Q: What chemical problem does this site on the chloroplast ribosomal protein uL22c pose?

A: It is a mostly helical surface where greasy and aromatic side chains lie among charged ones. A binder has to cover the nonpolar parts without stripping water from charges it cannot pair. The structures and changes in binding discussed here are all predictions, not measurements.

Q: The target sequence is: MVTKNSTRTEVKALAQNIHMSPFKARRVIDQIRGRSYEETLMILELMPYRAAFTILKLVYSAAANANNLGLNEAESFISKAEVNGGTVLKRLRPRARGRSYRIKRPTCHITIVLKDKSKNL

The starting binder, a nanobody, is: DVQLQESGGGLVQAGGSLRLSCAASGSLSSFFSTGWWRQAPGKEREFVARITKNGRTNLADSVKGRFTISIDSAENTLALQMNRLKPEDTAVYYCFARGEPVYWGQGTQVTVSS

The two are predicted to dock like this:
């Protein structure tokens, strides 16, 4: 069902199965939670971390969607930012009686919500 | 990987204008955003302006109405037009291109005398 009646004040963006530790992603997420869209871009532009670019792309996607839906991205802020740990899939090497070497590839899921302050004054 | 080179800096009197340019060795359209940051002696780096991949621009409040950012697609250059310059605008201006990783130019000095 598609509707053109936009009473939306926020836009959600979700990135699933990101090959990145939740710890590294949370370090970046904690820096942007609650900040304006413009401040968020400034922070992420300076951060050298790989997680910062991934999160920048997600924030940018949320902002583009918000703009397409008539929200004012210039008056928007990060109302929710969460990182949840994902599952780790291991491949067990065939080994007789020996212990497997640990091969861990952490994943996470990142949720960003961008809310337009101008629509809820 | 990507080389950014600023030009157009110099000494100008308060109230004057300068136009900074940033030439890139790769296509500017391939970055999520491109823009300018500045750093005055003894101060932290300060955001000036950006233009994002979809053409939207953002300027710092301190420069709104005075500075304009643009991309010349034919020349593959980023420009910052700076009007009504103030002594507070004195800084090294750095071009940046945000991809993975972020790329920075070497900077160009802008000095605004009173």
């Amino acid at each position: 069902m598609v509707t053109k009646n936009s009473t939306r004040t926020e836009v959600k963006a979700l990135a699933q199965n990101i090959h990145m530790s939740p710890f590294k992603a949370r370090r970046v997420i904690d820096q942007i939670r609650g900040r304006s869209y413009e401040e968020t871009l400034m922070i992420l532009e300076l951060m050298p971390y790989r997680a910062a670019f991934t999160i920048l792309k997600l924030v940018y996607s949320a902002a583009a969607n918000a703009n397409n839906l008539g929200l004012n991205e210039a008056e928007s802020f990060i109302s929710k930012a969460e990182v949840n740990g994902g599952t780790v899939l291991k491949r067990l090497r065939p080994r007789a009686r020996g212990r497997s070497y640990r091969i861990k590839r952490p994943t996470c899921h990142i949720t960003i919500v961008l809310k337009d302050k101008s629509k809820n004054l | 990987d990507v080389q950014l080179q600023e030009s157009g800096g110099g000494l100008v009197q308060a109230g004057g204008s300068l136009r900074l340019s940033c030439a890139a060795s790769g296509s500017l359209s391939s970055f999520f955003s491109t823009g300018w940051w500045r750093q005055a002696p003894g101060k932290e780096r300060e955001f000036v302006a950006r233009i994002t991949k979809n053409g939207r621009t953002n300027l710092a409040d301190s420069v709104k109405g005075r500075f304009t950012i643009s991309i010349d697609s034919a020349e593959n250059t980023l420009a910052l037009q700076m009007n009504r310059l103030k002594p507070e605008d004195t800084a090294v201006y750095y071009c940046f291109a945000r991809g993975e990783p972020v790329y920075w130019g070497q900077g160009t000095q802008v000095t605004v005398s009173s």

How do the trials work?

A: Each mutates the binder and is compared with the template, the best design so far. Numbering runs sequentially along each chain, with no antibody scheme.

Q: What happens in the first trial, with Asn54Tyr, Arg98Phe, Gly99Phe and Glu100Arg?

A: In CDR2, Asn54 hydrogen-bonds to target Tyr60. In CDR3, Arg98 bonds to the target's backbone at Leu44 and Met47, Gly99 grazes its Phe53, and Glu100 rests against its Arg50 and Phe53. The variant scores far below the template, and no reliable pose emerges. Lost backbone bonds or two arginines repelling could be responsible, but the mutations cannot be separated.

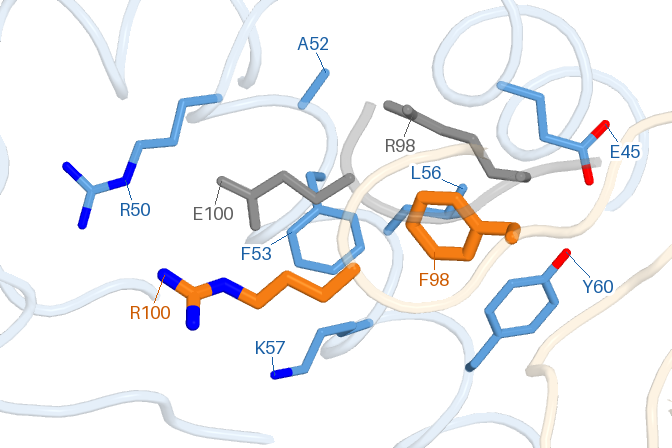
Arg98Phe and Glu100Arg near target Glu45, Arg50 and Phe53, with old side chains gray, new ones orange and target residues blue. The close-ups each come from a single predicted structure, whose polar contacts are dashed; the text counts only contacts that most of the models share.

Q: What about Arg56Lys alone?

A: This CDR2 arginine lies against target Asn67 and forms a salt bridge with target Glu73. The predicted effect is neutral. Lysine keeps the bridge without the other packing, so the charge probably matters more than the shape. The template stays.

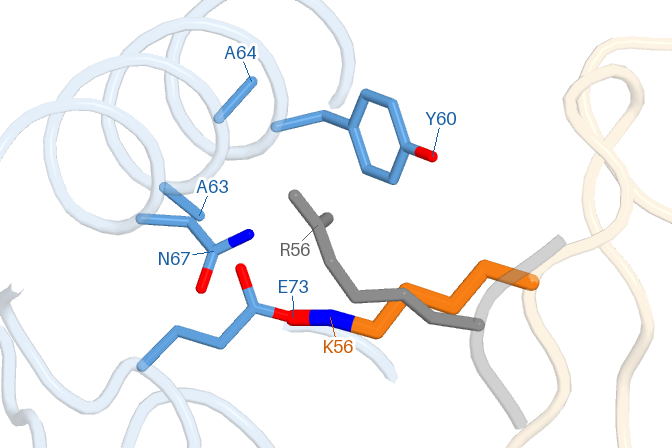
Arg56Lys beside target Asn67 and Glu73.

Q: And Phe32Leu with Arg50Glu?

A: Phe32, in CDR1, covers the target's Phe53, Lys57 and Tyr60. The binder's Arg50, in CDR2, touches target Leu41 and pairs with target Glu45. The predicted effect is strongly negative, and the binder's placement becomes uncertain. An acid facing Glu45 is a plausible cause, though the smaller residue at 32 may contribute.

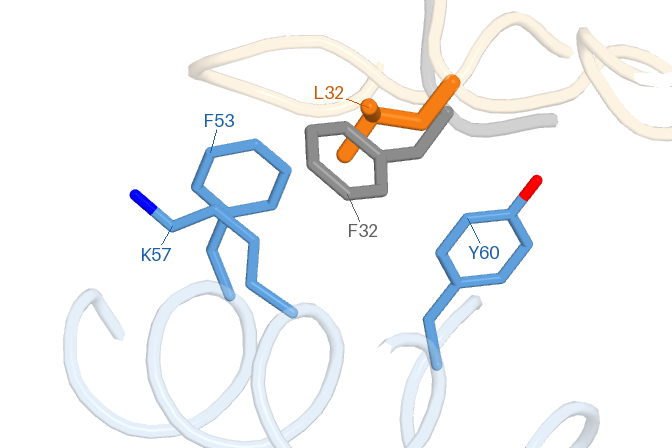
Phe32Leu, laid onto the template's pose, near target Phe53, Lys57 and Tyr60.

Q: How does Phe32Val fare with Gly99Asn?

A: These replace that same ring and the glycine at the edge of target Phe53. The pair scores above the template and replaces it. Val32 keeps Phe53 and Tyr60 but loses Lys57, while Asn99 still only skims Phe53. The binder's Trp37 takes over from Ser33 in hydrogen-bonding to target Glu45. These contacts do not clearly explain the gain.

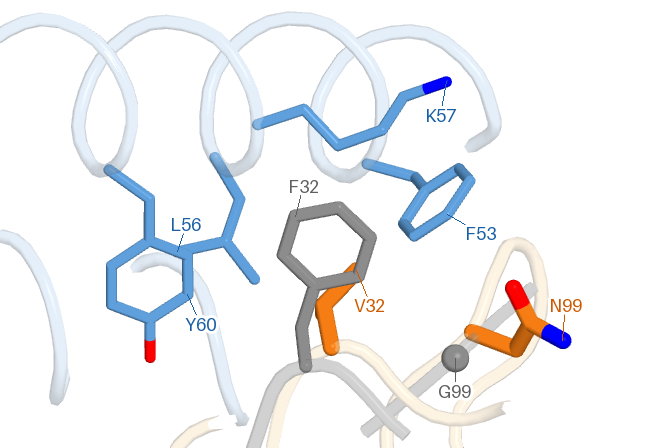
Phe32Val and Gly99Asn around target Phe53, Lys57 and Tyr60.

Q: What does Lys53Tyr do?

A: The binder's Lys53, in CDR2, has no lasting contact with the target. The predicted effect is positive, and this becomes the template. The tyrosine lies against the target's Tyr60, Ala63 and Ala64, and hydrogen-bonds to both alanine backbones and Glu73. A ring with a hydroxyl likely suits this spot because it offers both nonpolar surface and a polar tip.

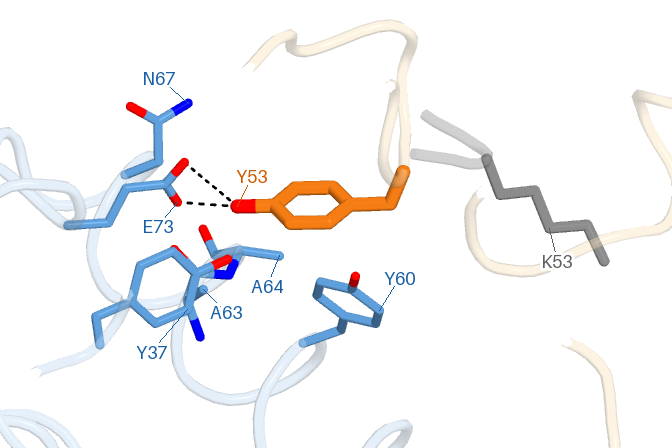
Lys53Tyr among target Tyr60, Ala63, Ala64 and Glu73.

Q: What if Asn99Gly restores the glycine?

A: Asn99 has only a glancing contact with target Phe53. The reversal scores well below the template, so asparagine stays. Glycine grazes Phe53 too, but the binder's Tyr53 loses its contacts with target Ala63 and its packing against Ala64. Nothing local explains so large a drop; perhaps glycine loosens CDR3 and shifts the binder's seating.

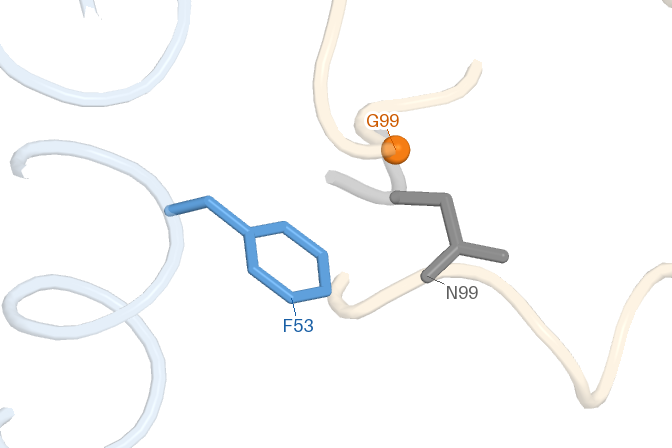
Asn99Gly next to target Phe53.

Q: What comes of Val32Phe, Thr52Phe, Asn54Asp and Arg56Lys together?

A: Val32 touches target Phe53 and Tyr60, Thr52 touches Tyr60, Asn54 now has no stable partner, and Arg56 engages target Asn67 and Glu73. The combination scores above the template, and all four are carried forward. Phe32 spans the target's Phe53, Leu56, Lys57 and Tyr60. Phe52 and Asp54 both lean on Tyr60, Asp54 adding a hydrogen bond, and Lys56 keeps the Glu73 bridge. The binder's Tyr53 gives up Ala63. Fuller enclosure of Tyr60 may explain the gain, but no single mutation can be credited.

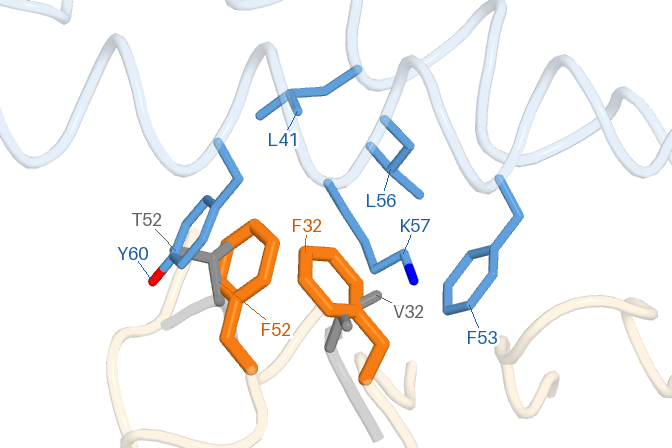
Val32Phe and Thr52Phe against target Phe53, Leu56, Lys57 and Tyr60.

Q: How about Ser33Leu, Phe52Ser, Lys56Arg and Asn99Gly?

A: Ser33 brushes target Glu45, Phe52 meets Tyr60, Lys56 pairs with Glu73, and Asn99 now rests on Phe53. The predicted effect is large and negative. Leu33 reaches Glu45 and Leu56, and Ser52 and Arg56 both hydrogen-bond to Tyr60, yet these additions do not compensate. Gly99 is a suspect, having been costly alone, and the lost ring at 52 may add to it.

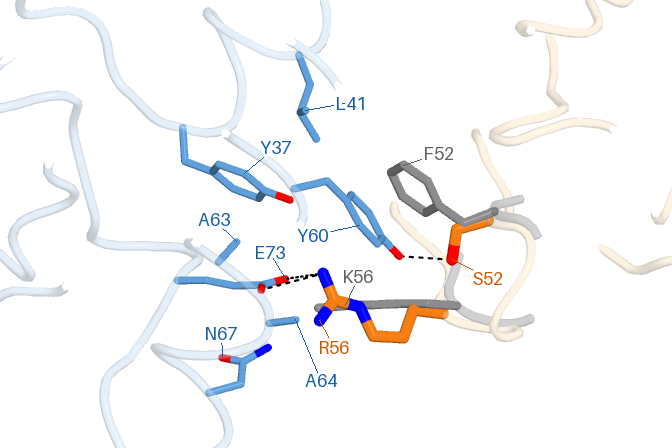
Lys56Arg and Phe52Ser near target Leu41, Tyr60 and Glu73.

Q: And Arg50Gln by itself?

A: The binder's Arg50 lies along target Leu41 and forms a salt bridge with Glu45. Glutamine scores below the template. It hydrogen-bonds to Glu45 but loses the bridge and the Leu41 contact, and a new bridge from binder Lys64 to target Glu38 does not make up the difference. Arginine's charge and reach both seem useful here.

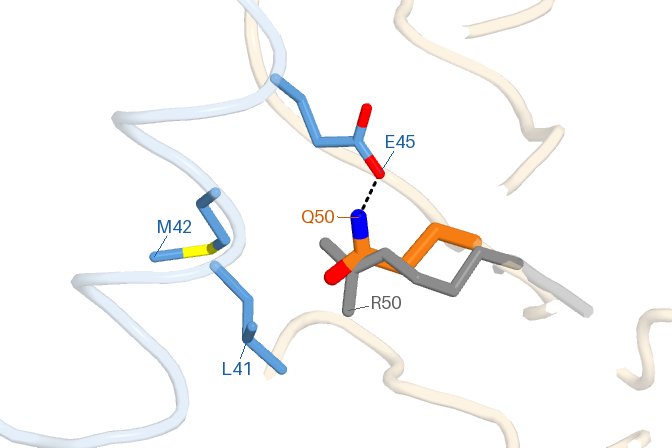
Arg50Gln beside target Leu41, Met42 and Glu45.

Q: What does Asn99Leu change?

A: It replaces the amide resting on target Phe53. The variant scores level with the template, which is retained. Leucine hardly meets Phe53, so neither the amide nor that contact appears essential. Given the glycine result, having a side chain here may matter mainly for the loop's shape.

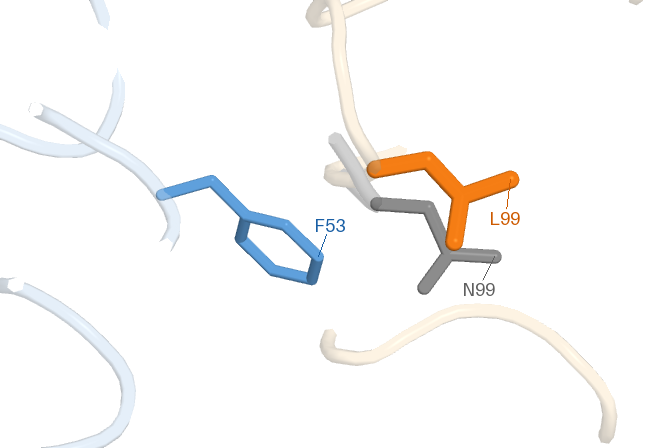
Asn99Leu next to target Phe53.

Q: What about Phe32Leu, Ser33Thr, Arg50Gly and Phe52Met?

A: The two rings cover the target's patch from Phe53 to Tyr60, while Ser33 grazes Glu45 and Arg50 pairs with it. This set falls far below the template in score, with no dependable pose from which to read contacts. Removing Arg50's side chain probably hurts, as the glutamine result suggests, and losing both rings may compound it.

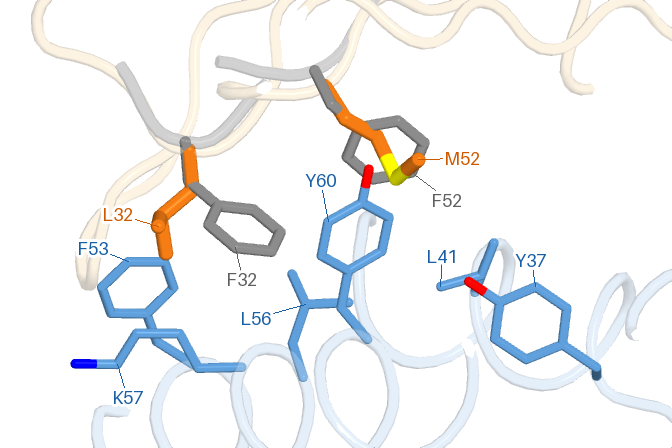
Phe32Leu and Phe52Met, laid onto the template's pose, near target Leu41, Phe53 and Tyr60.

Q: How do Arg50His and Phe96Arg fare?

A: Both old residues touch target Glu45, Arg50 through its salt bridge and Phe96, in CDR3, with its ring. The predicted effect is sharply negative. His50 merely touches Glu45, Arg96 forms a replacement bridge, and binder Trp37 loses its hydrogen bond to that glutamate. Apparently a positive charge from another direction is not enough, although either mutation could carry the penalty.

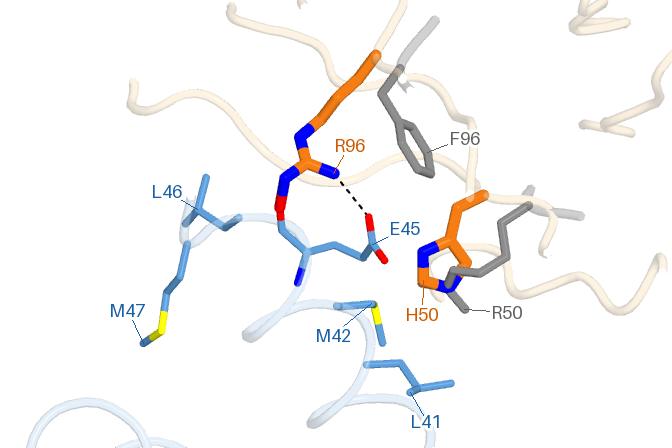
Arg50His and Phe96Arg around target Leu41, Glu45 and Leu46.

Q: And Ser33Gln with Phe96Ile?

A: Ser33 sits at the fringe of target Glu45, and Phe96 lies against it. The score is essentially unchanged, so the template stands. Gln33 hydrogen-bonds to Glu45, while Ile96 only skims target Leu46. A gain may offset a loss, or both positions may simply be tolerant.

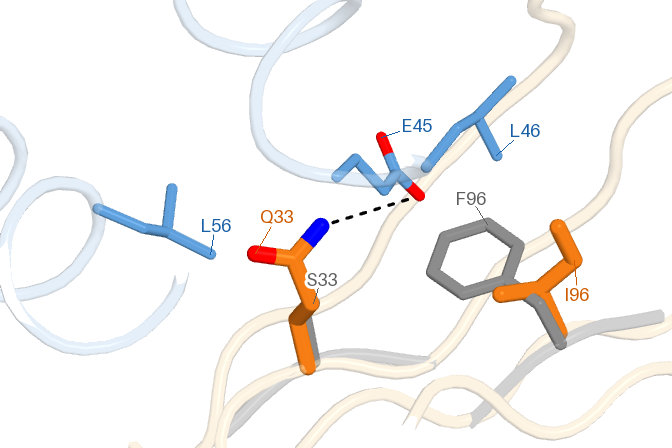
Ser33Gln and Phe96Ile near target Glu45, Leu46 and Leu56.

Q: What follows from Tyr53Pro, Lys56Ser, Phe96Tyr and Asn99Leu?

A: In that order, the old residues contact the target's Tyr60, Glu73, Glu45 and Phe53. The variant scores far below the template. Pro53 loses touch with the target, Ser56 cannot bridge to Glu73, and Tyr96 hydrogen-bonds to Glu45 as binder Trp37 lets go. Since Leu99 is neutral alone, the weakened CDR2 contacts are a likely cause, and proline may also distort that loop.

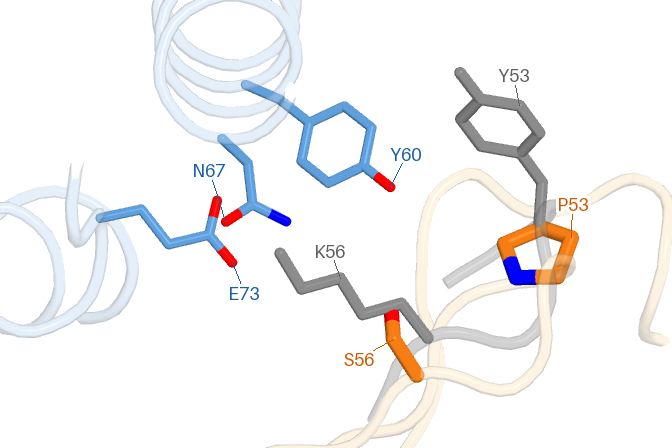
Lys56Ser and Tyr53Pro near target Tyr60, Asn67 and Glu73.

Q: What does Lys56Arg do alone on this template?

A: Lys56's one contact is its salt bridge to target Glu73. The predicted effect is negligible, and lysine stays. Arginine preserves the bridge and adds packing against target Tyr60, which again suggests that either positive side chain serves.

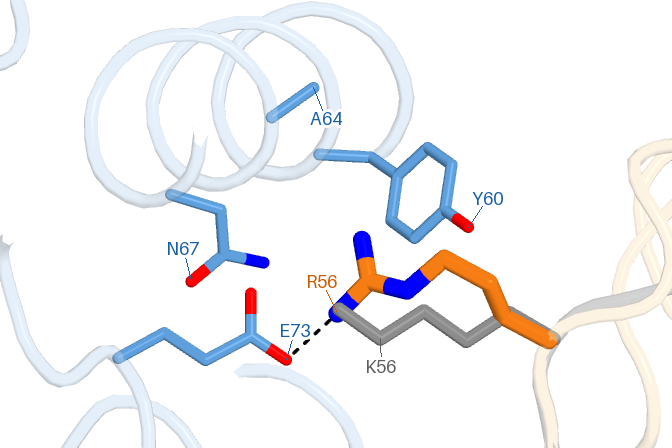
Lys56Arg beside target Tyr60 and Glu73.

Q: And Lys56Arg combined with Arg98Tyr?

A: Lys56 pairs with target Glu73, while Arg98 touches target Phe53 and hydrogen-bonds to the backbone of Leu44 and Met47. Here the predicted effect is heavily negative. Arg56 keeps its bridge and is neutral alone, which points to Tyr98. That ring contacts the target's Glu45, Phe53 and Leu56 but makes neither backbone bond. Arginine can donate to several carbonyl oxygens at once, which packing seemingly cannot replace.

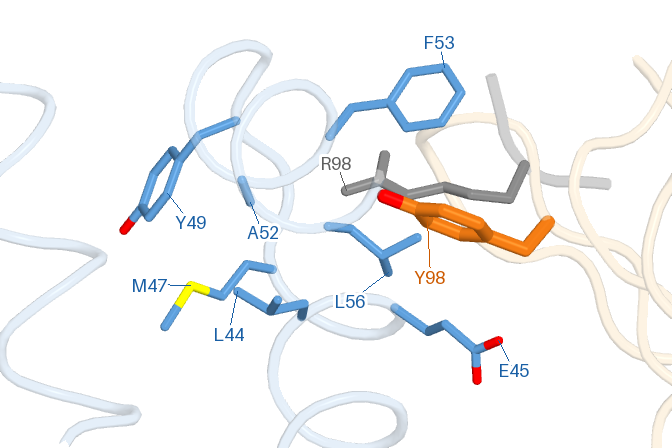
Arg98Tyr near target Leu44, Glu45, Met47 and Phe53.

Q: How does Glu100Trp turn out?

A: Glu100 lies against target Phe53 and forms a salt bridge with the target's Arg50. Tryptophan scores about even with the template and is not adopted. It spreads over the target's Pro48, Tyr49, Arg50 and Phe53, so broader packing plausibly balances the lost charge pair.

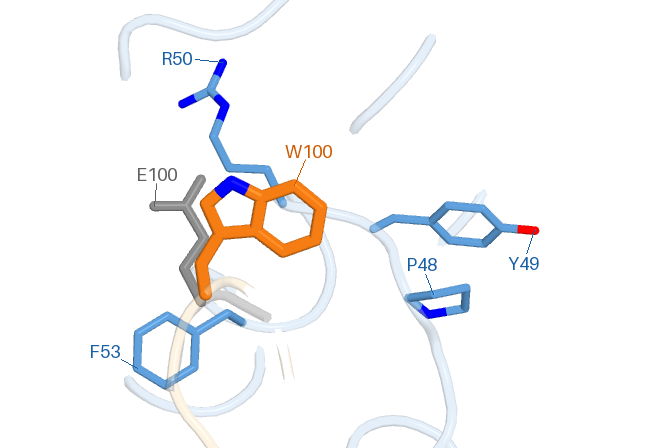
Glu100Trp against target Pro48, Tyr49, Arg50 and Phe53.

Q: What about Phe32Trp, Ser33Asn, Asp54Arg and Asn58Asp?

A: Phe32 fills the patch beside target Tyr60, and Asp54 hydrogen-bonds to that tyrosine. Ser33 and Asn58 only brush target Glu45 and Leu41, respectively. The result scores far below the template, and the complex cannot be modelled with confidence. Bulkier residues may crowd Tyr60, but without a pose the cause remains open.

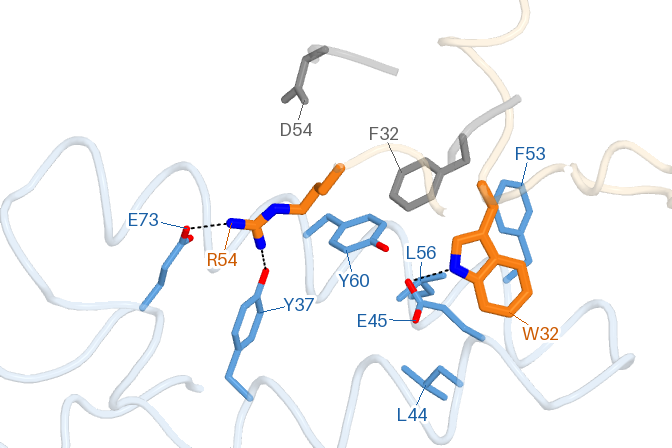
Phe32Trp and Asp54Arg near target Phe53, Leu56, Tyr60 and Glu73.

Q: And Tyr53Val, Asp54Tyr, Phe96Tyr and Arg98Lys?

A: Tyr53 and Asp54 both meet target Tyr60, Phe96 meets Glu45, and Arg98 holds the Leu44 and Met47 backbone. The predicted effect is negative. Val53 has no steady contact, Tyr54 touches Tyr60 without a hydrogen bond, and Tyr96 bonds to Glu45. Lys98 keeps the Met47 bond but not the one to Leu44. Several partial losses probably add up.

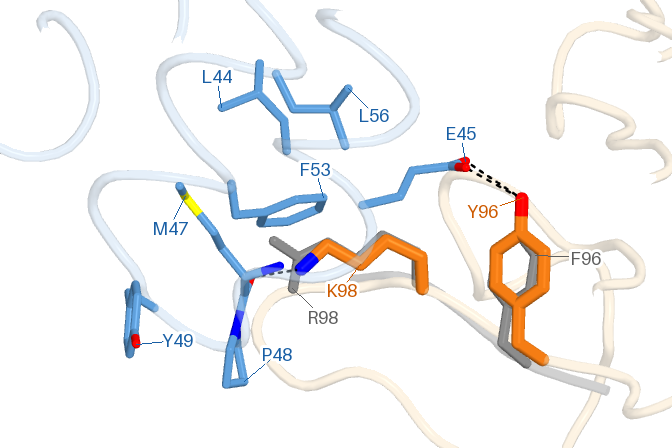
Arg98Lys and Phe96Tyr near target Leu44, Glu45 and Met47.

Q: Which design is best overall?

A: The template from the seventh trial, which scores far above the start and has a confidently predicted interface. It carries Thr52Phe, Lys53Tyr, Asn54Asp, Arg56Lys and Gly99Asn, with Phe32 restored.

Its sequence is: DVQLQESGGGLVQAGGSLRLSCAASGSLSSFFSTGWWRQAPGKEREFVARIFYDGKTNLADSVKGRFTISIDSAENTLALQMNRLKPEDTAVYYCFARNEPVYWGQGTQVTVSS

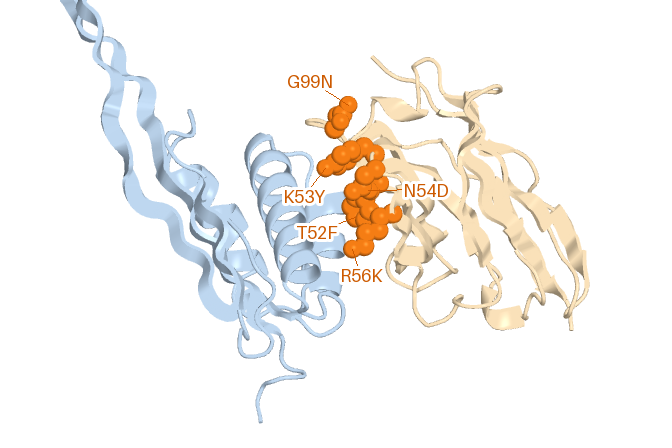
The whole final complex, with the target pale blue, the binder pale orange and side chains that differ from the start as orange spheres.

Q: What does this target want from a binder?

A: The predictions favor two arginines on the binder: Arg50 to pair with target Glu45, and Arg98 to bond to the Leu44 and Met47 backbone. They favor enclosing target Tyr60 with the binder's Phe32, Phe52, Tyr53 and Asp54, among which only Tyr53 shows its benefit alone. Lysine or arginine at 56 suits target Glu73. The framework's Trp37, Phe47 and Trp104 cover target Met42 and Leu46, though no trial varies them.

Binder position 99 accepts asparagine or leucine, and 100 accepts glutamate or tryptophan. The predictions disfavor glycine at 99, removing the charge at 50, and trading Arg98's hydrogen bonds for an aromatic ring. Extra contacts alone do not ensure better predicted binding.